# Reading a minibinder interface on an LprI domain protein

A tryptophan stands out on one helix of this binding site, in a mostly helical surface where aromatic and aliphatic side chains mix with polar and charged ones. The target is the lysozyme inhibitor LprI N-terminal domain-containing protein from Polynucleobacter, and its partner is an 83-residue minibinder.

Target sequence: MKKQLLAAILTTMGMVGLTYSQNAMFQATPEPTVRQQISETQKQFANCINQTKKSDEAKVVNNELFEIVPKSDHKMNLFTTENKITDEEARALTAYLASTNQCRAISSHFPVPELAGIYQNFYSQVDVVYENLLSRKISIGEANKEKYELMQTAQSQWINYESTHKIN

Starting binder sequence: MEELLKKIKEAIEKVYEVLGGATDPSFAKLVDKISKGEEITDDDVFRSQFHVKFWLVLTNDEELIKELKELEKLLDELEELMQ

Here is the predicted structure of the unmutated complex.
Amino acid sequence: MKKQLLAAILTTMGMVGLTYSQNAMFQATPEPTVRQQISETQKQFANCINQTKKSDEAKVVNNELFEIVPKSDHKMNLFTTENKITDEEARALTAYLASTNQCRAISSHFPVPELAGIYQNFYSQVDVVYENLLSRKISIGEANKEKYELMQTAQSQWINYESTHKIN
Amino acid sequence: MEELLKKIKEAIEKVYEVLGGATDPSFAKLVDKISKGEEITDDDVFRSQFHVKFWLVLTNDEELIKELKELEKLLDELEELMQ
């Protein structure tokens, strides 16, 4: 959304016109920078995803299926387990992924095509991990390791983009 | 400003505790600059804000989400002070 500033209606400012649309741009409201557009899109994306994490299904995923990283000094239950997903865990994962579906579309709206592409590539690849987990081709531990590697790849791709391009 | 930067460093350290020693290069750079008393730039804040939301999009870990949201709040406060 473009920022809109209702300039002072005062005639003393020497403005050419005094009649404004509420959506009209005033000279004090420049177009959003690329950084601002990235921040707004990412905020919308993160807020959408955050709402999906409040469900009982998201709690099952968090507690029983996926950790964010392997923890060096703690029991590595989800990265090392050879257990396959149970039927109840599969139902929770399926419901959770369904709830995040429309949130993922927001990532296509980033003004930097490389960033939108990083998220889209991550999702296409992690969906293969989810399919393999749900079909019991891989264990919960294997799914965690594969997802973690995909997250690291996505992060590295963005860091590389940042190091080779100026944003704004 | 010094008190806010100290809070940001502490918030990043809490994120690292939840991550079990894993690091984020943008957070690590910001902590290093705060520790050395170097000037914090708009780039530093933007990159850290981006990486907070990057993690928030990808994690289901409730403890990590809590710490990332606190860091997000502090980074937003820093951005406002720098304007």

Every structure and binding verdict here comes from computation rather than experiment. Each variant is made from the best design so far, called the parent, and compared with it. Mutations always refer to the binder and carry forward only when the variant improves on its parent.

## Helix 3 and the surface around target W158

Q: Can I order R47Y without worrying about losing binding?

A: No, predicted binding drops sharply, and the starting design remains the parent. R47, on binder helix 3, rests against target E162, whereas the tyrosine variant cannot be placed reliably on the target. A rigid, bulky ring may fit poorly where a flexible arginine lies beside an acid.

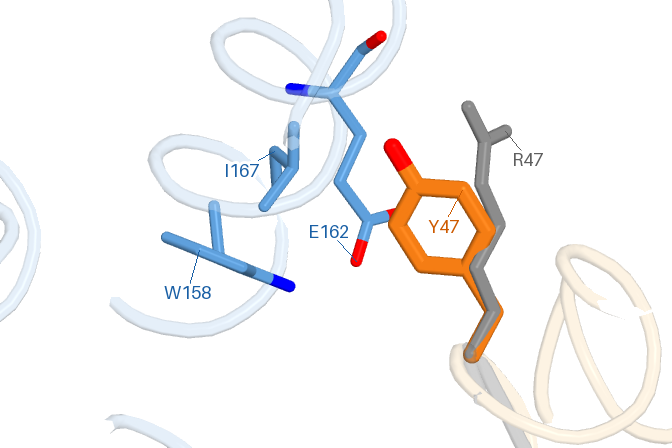
R47Y laid onto the parent's pose, with the old side chain gray, the new one orange, and target W158, E162 and I167 blue. Throughout, dashed lines are the polar contacts of just the one model drawn; the text goes by what most predictions agree on, which may be fewer bonds.

Q: Would L19S with F50Q strengthen the binder's grip on the target?

A: Yes, the modelled grip is much stronger, and this variant becomes the parent. On binder helix 1, L19 leans on target V69, which serine only grazes. On helix 3, F50 lies against target I38, Q42, L115 and W158. Glutamine keeps the W158 contact and a backbone hydrogen bond to Q42, and adds a hydrogen bond to target S39. An amide may suit this partly polar patch, but neither mutation can be credited alone.

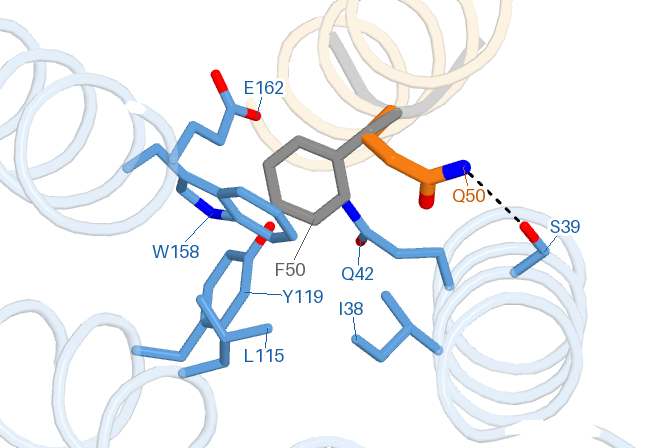
F50Q among target I38, S39, Q42, L115 and W158.

Q: Does the variant with H51G and I65L represent an improvement in binding?

A: No, it is a predicted regression, and neither mutation is kept. H51, on binder helix 3, touches target I159 and hydrogen-bonds to target E162, while glycine makes no lasting contact. On helix 4, leucine meets target K53 just as I65 does. Binder Q50 also loses its backbone hydrogen bond to target Q42. The cost could come from either mutation or from both.

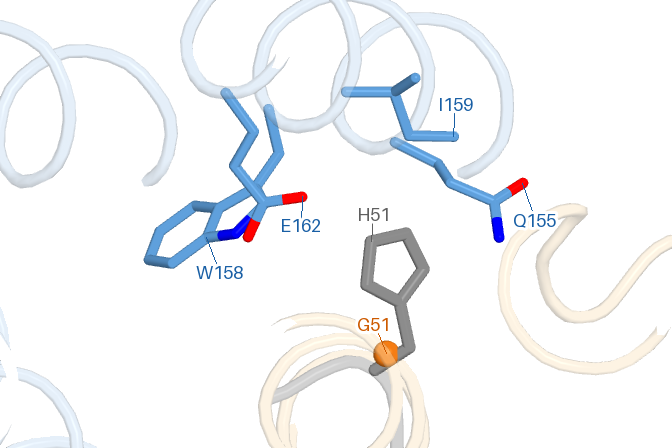
H51G beside target Q155, W158, I159 and E162.

Q: Should I expect H51W to leave binding intact, or change it?

A: Expect a large change for the worse, so H51 stays. Tryptophan settles against target Q155, giving up the histidine's contact with target I159 and hydrogen bond to target E162. The double ring is probably too large to sit where histidine does.

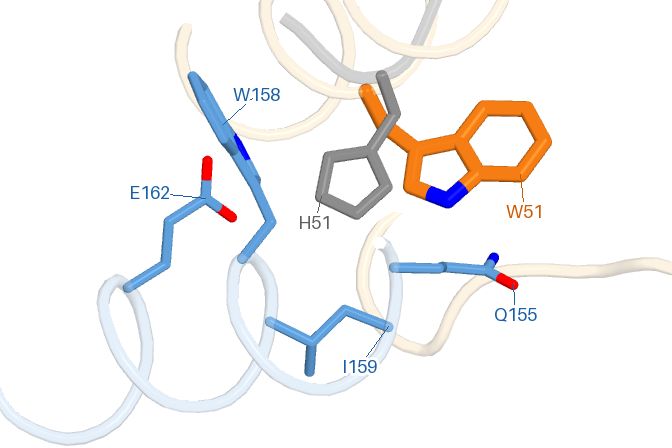
H51W near target Q155, W158, I159 and E162.

Q: Which direction does affinity move with F54H?

A: Steeply downward in the prediction, and the parent stands. F54, on binder helix 3, nestles among target Y119, A154, Q155 and W158. With histidine, no trustworthy arrangement of the complex emerges. This largely nonpolar pocket probably offers little to satisfy the polar nitrogens of a histidine ring.

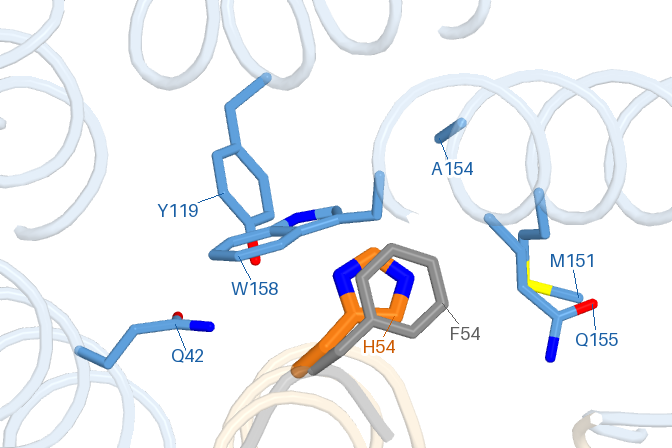
F54H laid onto the parent's pose, among target Y119, A154, Q155 and W158.

## Helix 3 near target F45, R35 and E162

Q: Is the V57Y variant a stronger or weaker binder than the parent?

A: Much weaker, as modelled, so it is set aside. V57, on binder helix 3, sits against target F45 and A46. Tyrosine keeps F45, reaches target I49, F122 and Y123, and makes a backbone hydrogen bond to target K53. Elsewhere, binder H51 loses its hydrogen bond to target E162. The large ring may push the helix out of its seat despite touching more of the target.

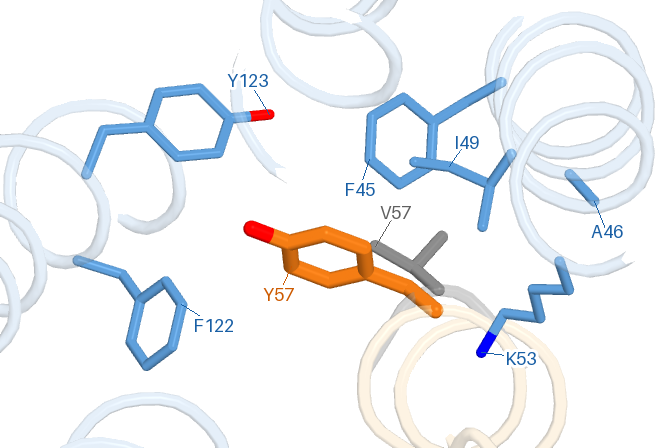
V57Y among target F45, A46, I49, F122 and Y123.

Q: Can I order F46Q and count on keeping binding?

A: No, binding is expected to fall a long way, and F46 stays. This phenylalanine, early in binder helix 3, covers target R35, I38 and I167, and the glutamine variant has no dependable docked position. An amide is probably a poor substitute for a ring against isoleucines and the carbon stem of an arginine.

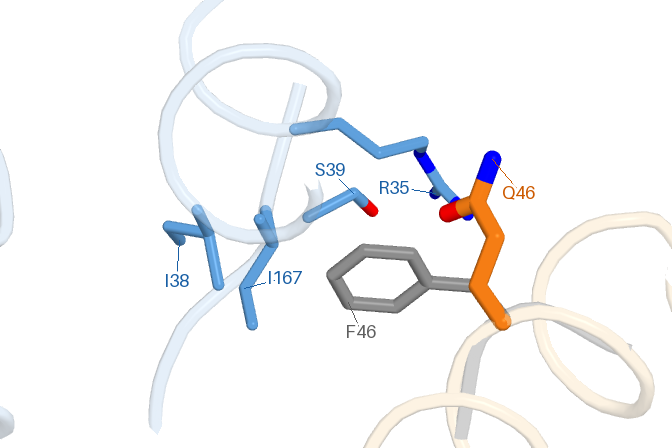
F46Q laid onto the parent's pose, beside target R35, I38 and I167.

Q: Would V57I tighten the binder's hold on the target?

A: Yes, predicted binding strengthens, and V57I joins L19S and F50Q in the parent. Isoleucine retains valine's contacts with target F45 and A46 and extends to target Y119. Binder L58 now meets Y119 too, and binder E63 gains a salt bridge to target K71. One extra carbon seems to fill spare room without the bulk of tyrosine.

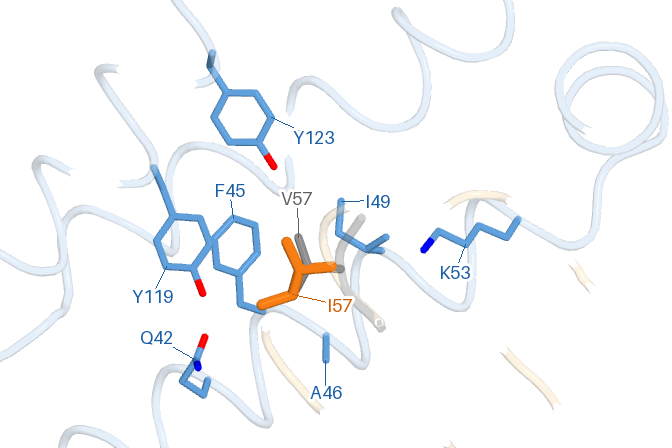
V57I among target F45, A46, I49 and Y119.

Q: Is F46Y together with K69L an improvement in binding?

A: No, it is a large computed regression, and both are dropped. Tyrosine at binder position 46 still touches target R35 but loses target I38 and I167. On binder helix 4, leucine removes the hydrogen bond from K69 to target N50. An awkward hydroxyl, the missing bond or both could be responsible.

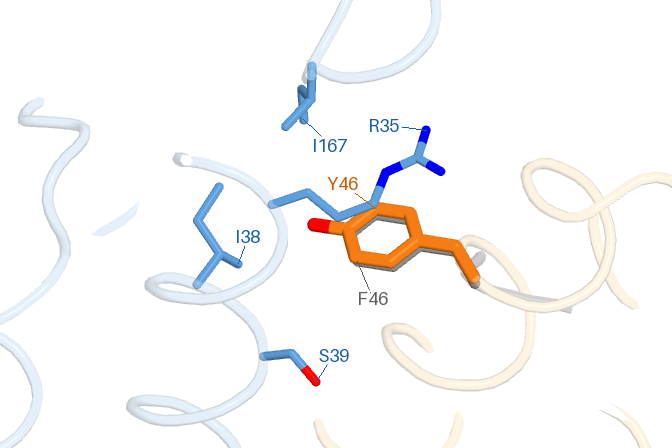
F46Y beside target R35, I38, S39 and I167.

Q: Should I expect D42M to preserve binding, or alter it?

A: Expect it to alter binding greatly for the worse, so D42 remains. At this position on binder helix 3, aspartate and methionine alike only brush target R35. Farther away, binder H51 loses its hydrogen bond to target E162, and binder L58 leaves target Y119. Losing a negative charge near the arginine may matter, but the direct contacts do not explain so large a drop.

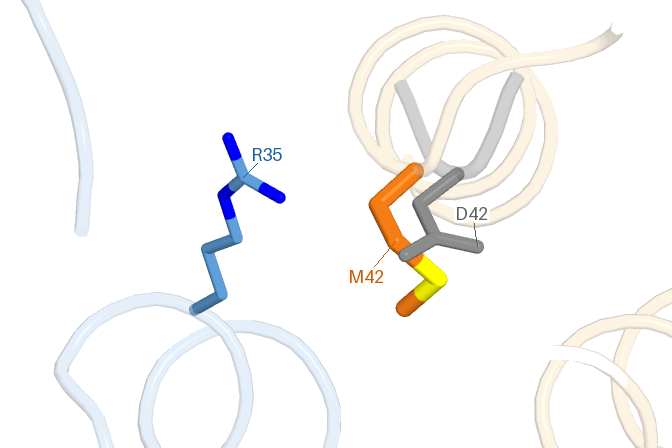
D42M near target R35.

Q: Which way does affinity go with R47N?

A: Nowhere much; predicted affinity stays put, as does the parent. Asparagine lies against target E162 as arginine does, and binder E62 picks up a salt bridge to target K59. A positive charge therefore seems dispensable at binder position 47, which suggests that tyrosine's trouble lies in its size or shape.

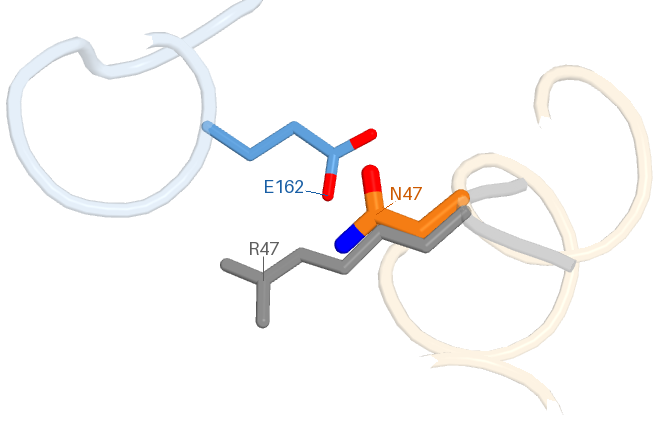
R47N beside target E162.

## Helix 2 and target Q155

Q: Does D24K make a stronger or weaker binder than the parent?

A: Stronger, by prediction, and D24K is carried forward. D24, on binder helix 2, hydrogen-bonds to target Q155, while lysine has no steady partner. Nearby, binder A22 gains contacts with target I68 and Y148 and a backbone hydrogen bond to target Q152, although binder P25 and H51 both leave target I159. The benefit appears indirect, perhaps from helix 2 settling differently.

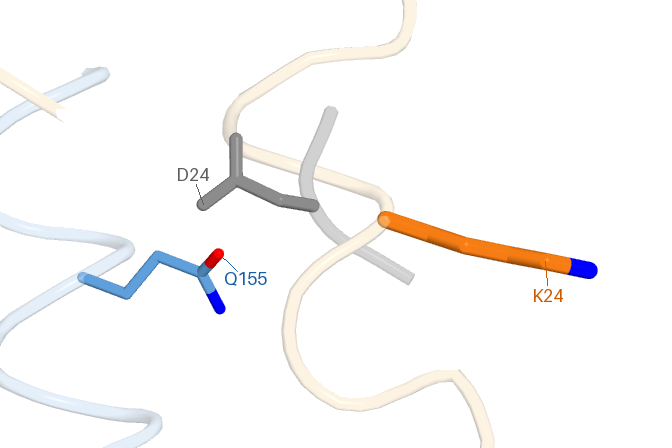
D24K near target Q155.

Q: Can I order T23S without fear of weaker binding?

A: Yes, predicted binding holds steady, though without a gain the parent keeps T23. Threonine and serine both merely skim target Q155 from binder helix 2, so the lost methyl group probably does little at the interface. A new hydrogen bond from binder N60 to target N62 brings no clear advantage.

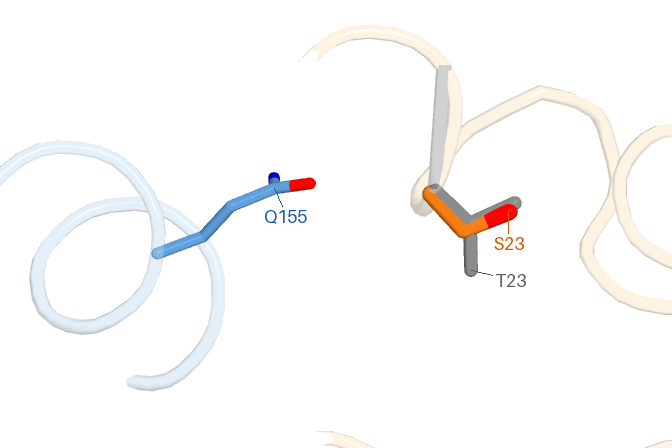
T23S near target Q155.

## Along helices 3 and 4

Q: Would H51G on its own strengthen the grip?

A: No, modelled binding stays roughly where it is, and the parent is unchanged. Glycine gives up the histidine's hydrogen bond and packing with target E162, while binder W55 gains a contact with target I68. That bond seems dispensable in this parent. The earlier loss with H51G and I65L could reflect I65L, or a different parent in which H51 also touches target I159.

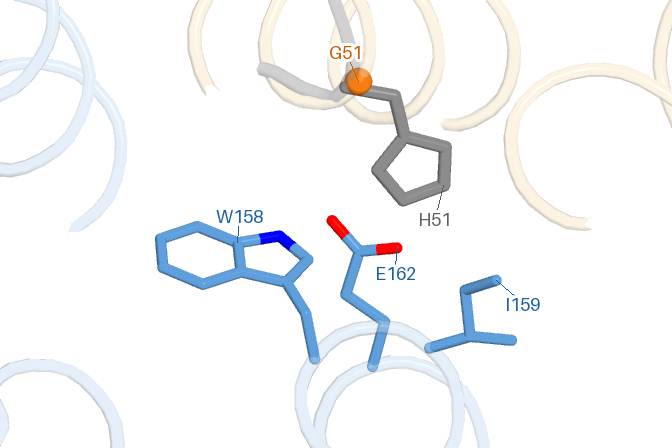
H51G beside target W158, I159 and E162.

Q: Does the F54M variant improve on the parent's binding?

A: No; computed binding is neither better nor worse, so F54 is retained. Methionine still reaches target Y119, Q155 and W158, missing only A154. Set beside the histidine result, this suggests that the pocket needs a hydrophobic occupant more than an aromatic one.

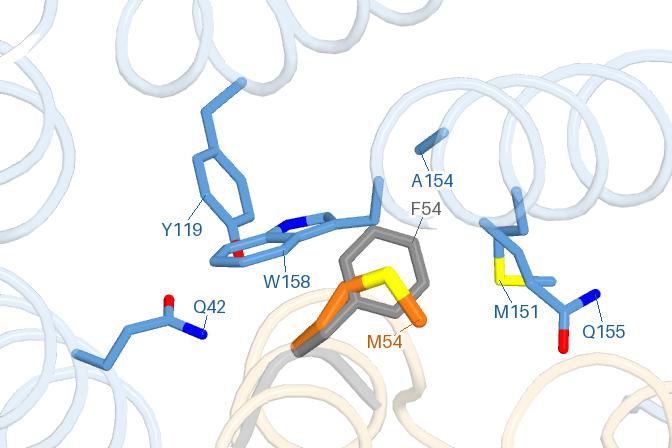
F54M among target Y119, A154, Q155 and W158.

Q: Should I expect E63Q to change binding, or leave it intact?

A: Expect it to leave binding intact, and the parent keeps E63. On binder helix 4, the glutamate's salt bridge to target K71 becomes a hydrogen bond from glutamine. A neutral polar partner appears to serve this lysine about as well as a charged one.

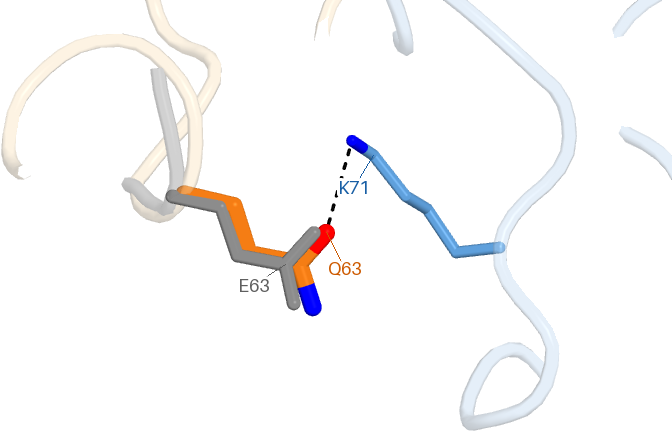
E63Q beside target K71.

Q: In which direction do F54L and E62M together move affinity?

A: Neither; predicted affinity is about level, and the pair is not adopted. Leucine at binder position 54 keeps target Y119, Q155 and W158 but loses A154. On binder helix 4, methionine preserves the contacts of E62 with target N62 and adds target K53 and A58. Binder A22, however, loses its backbone hydrogen bond to target Q152. The result fits a tolerant hydrophobic pocket, though the mutations could offset each other.

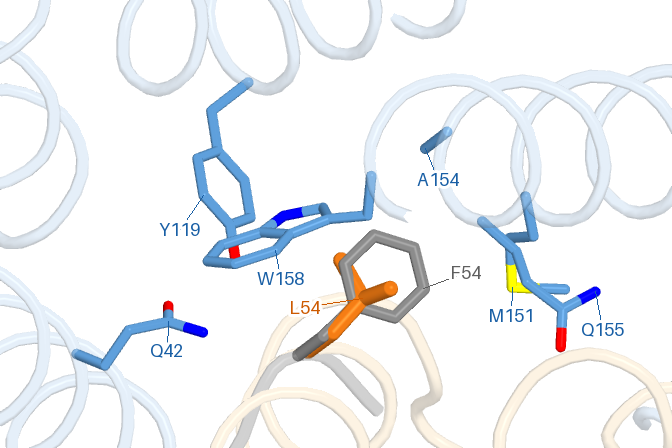
F54L among target Y119, A154, Q155 and W158.

Q: Is the F46T variant stronger or weaker than the parent?

A: Far weaker in the prediction, so F46 stays. Without the phenylalanine spanning target R35, I38 and I167, the binder finds no convincing placement. Threonine is short and partly polar, and its result, like glutamine's, suggests that this patch needs a broad nonpolar surface.

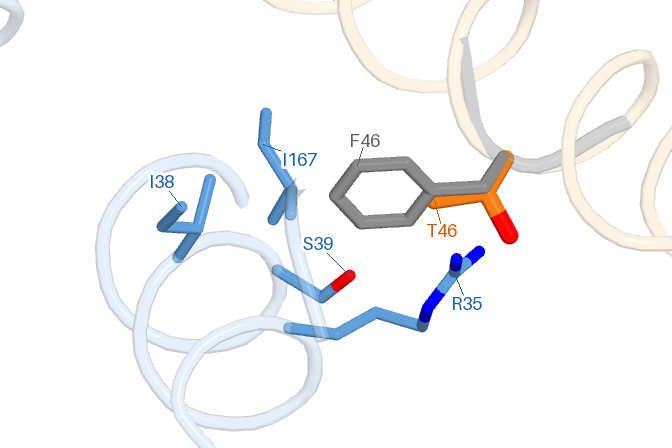
F46T laid onto the parent's pose, beside target R35, I38 and I167.

## The whole interface

The best design in the series carries L19S, D24K, F50Q and V57I, and is predicted to bind far better than the start.

Its sequence: MEELLKKIKEAIEKVYEVSGGATKPSFAKLVDKISKGEEITDDDVFRSQQHVKFWLILTNDEELIKELKELEKLLDELEELMQ

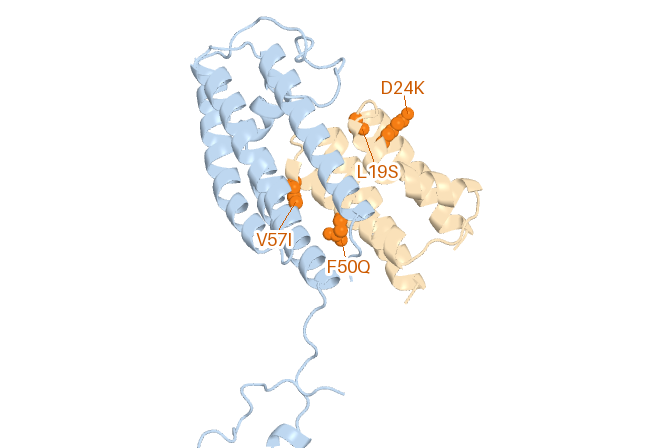
The whole final complex, with the target pale blue, the binder pale orange, and side chains that differ from the start as orange spheres.

## What this target wants

The predictions favor a binder anchored by hydrophobic side chains on helix 3. That means phenylalanine at position 46 against target R35, I38 and I167, and isoleucine at 57 against target F45, A46 and Y119. Binder position 54, beside target W158, accepts phenylalanine or methionine, and leucine at least alongside E62M. Binder W55 and L58 also contact target M151, though no variant tests them.

Around this core, the predictions favor binder S19 and Q50 as a pair, lysine over aspartate at 24, and aspartate over methionine at 42. They tolerate serine at 23, asparagine at 47, glutamine at 63 and, in the best design, glycine at 51.

They argue against polar replacements at the binder's anchors, such as glutamine or threonine at 46 and histidine at 54, and against bulky rings at 47, 51 and 57.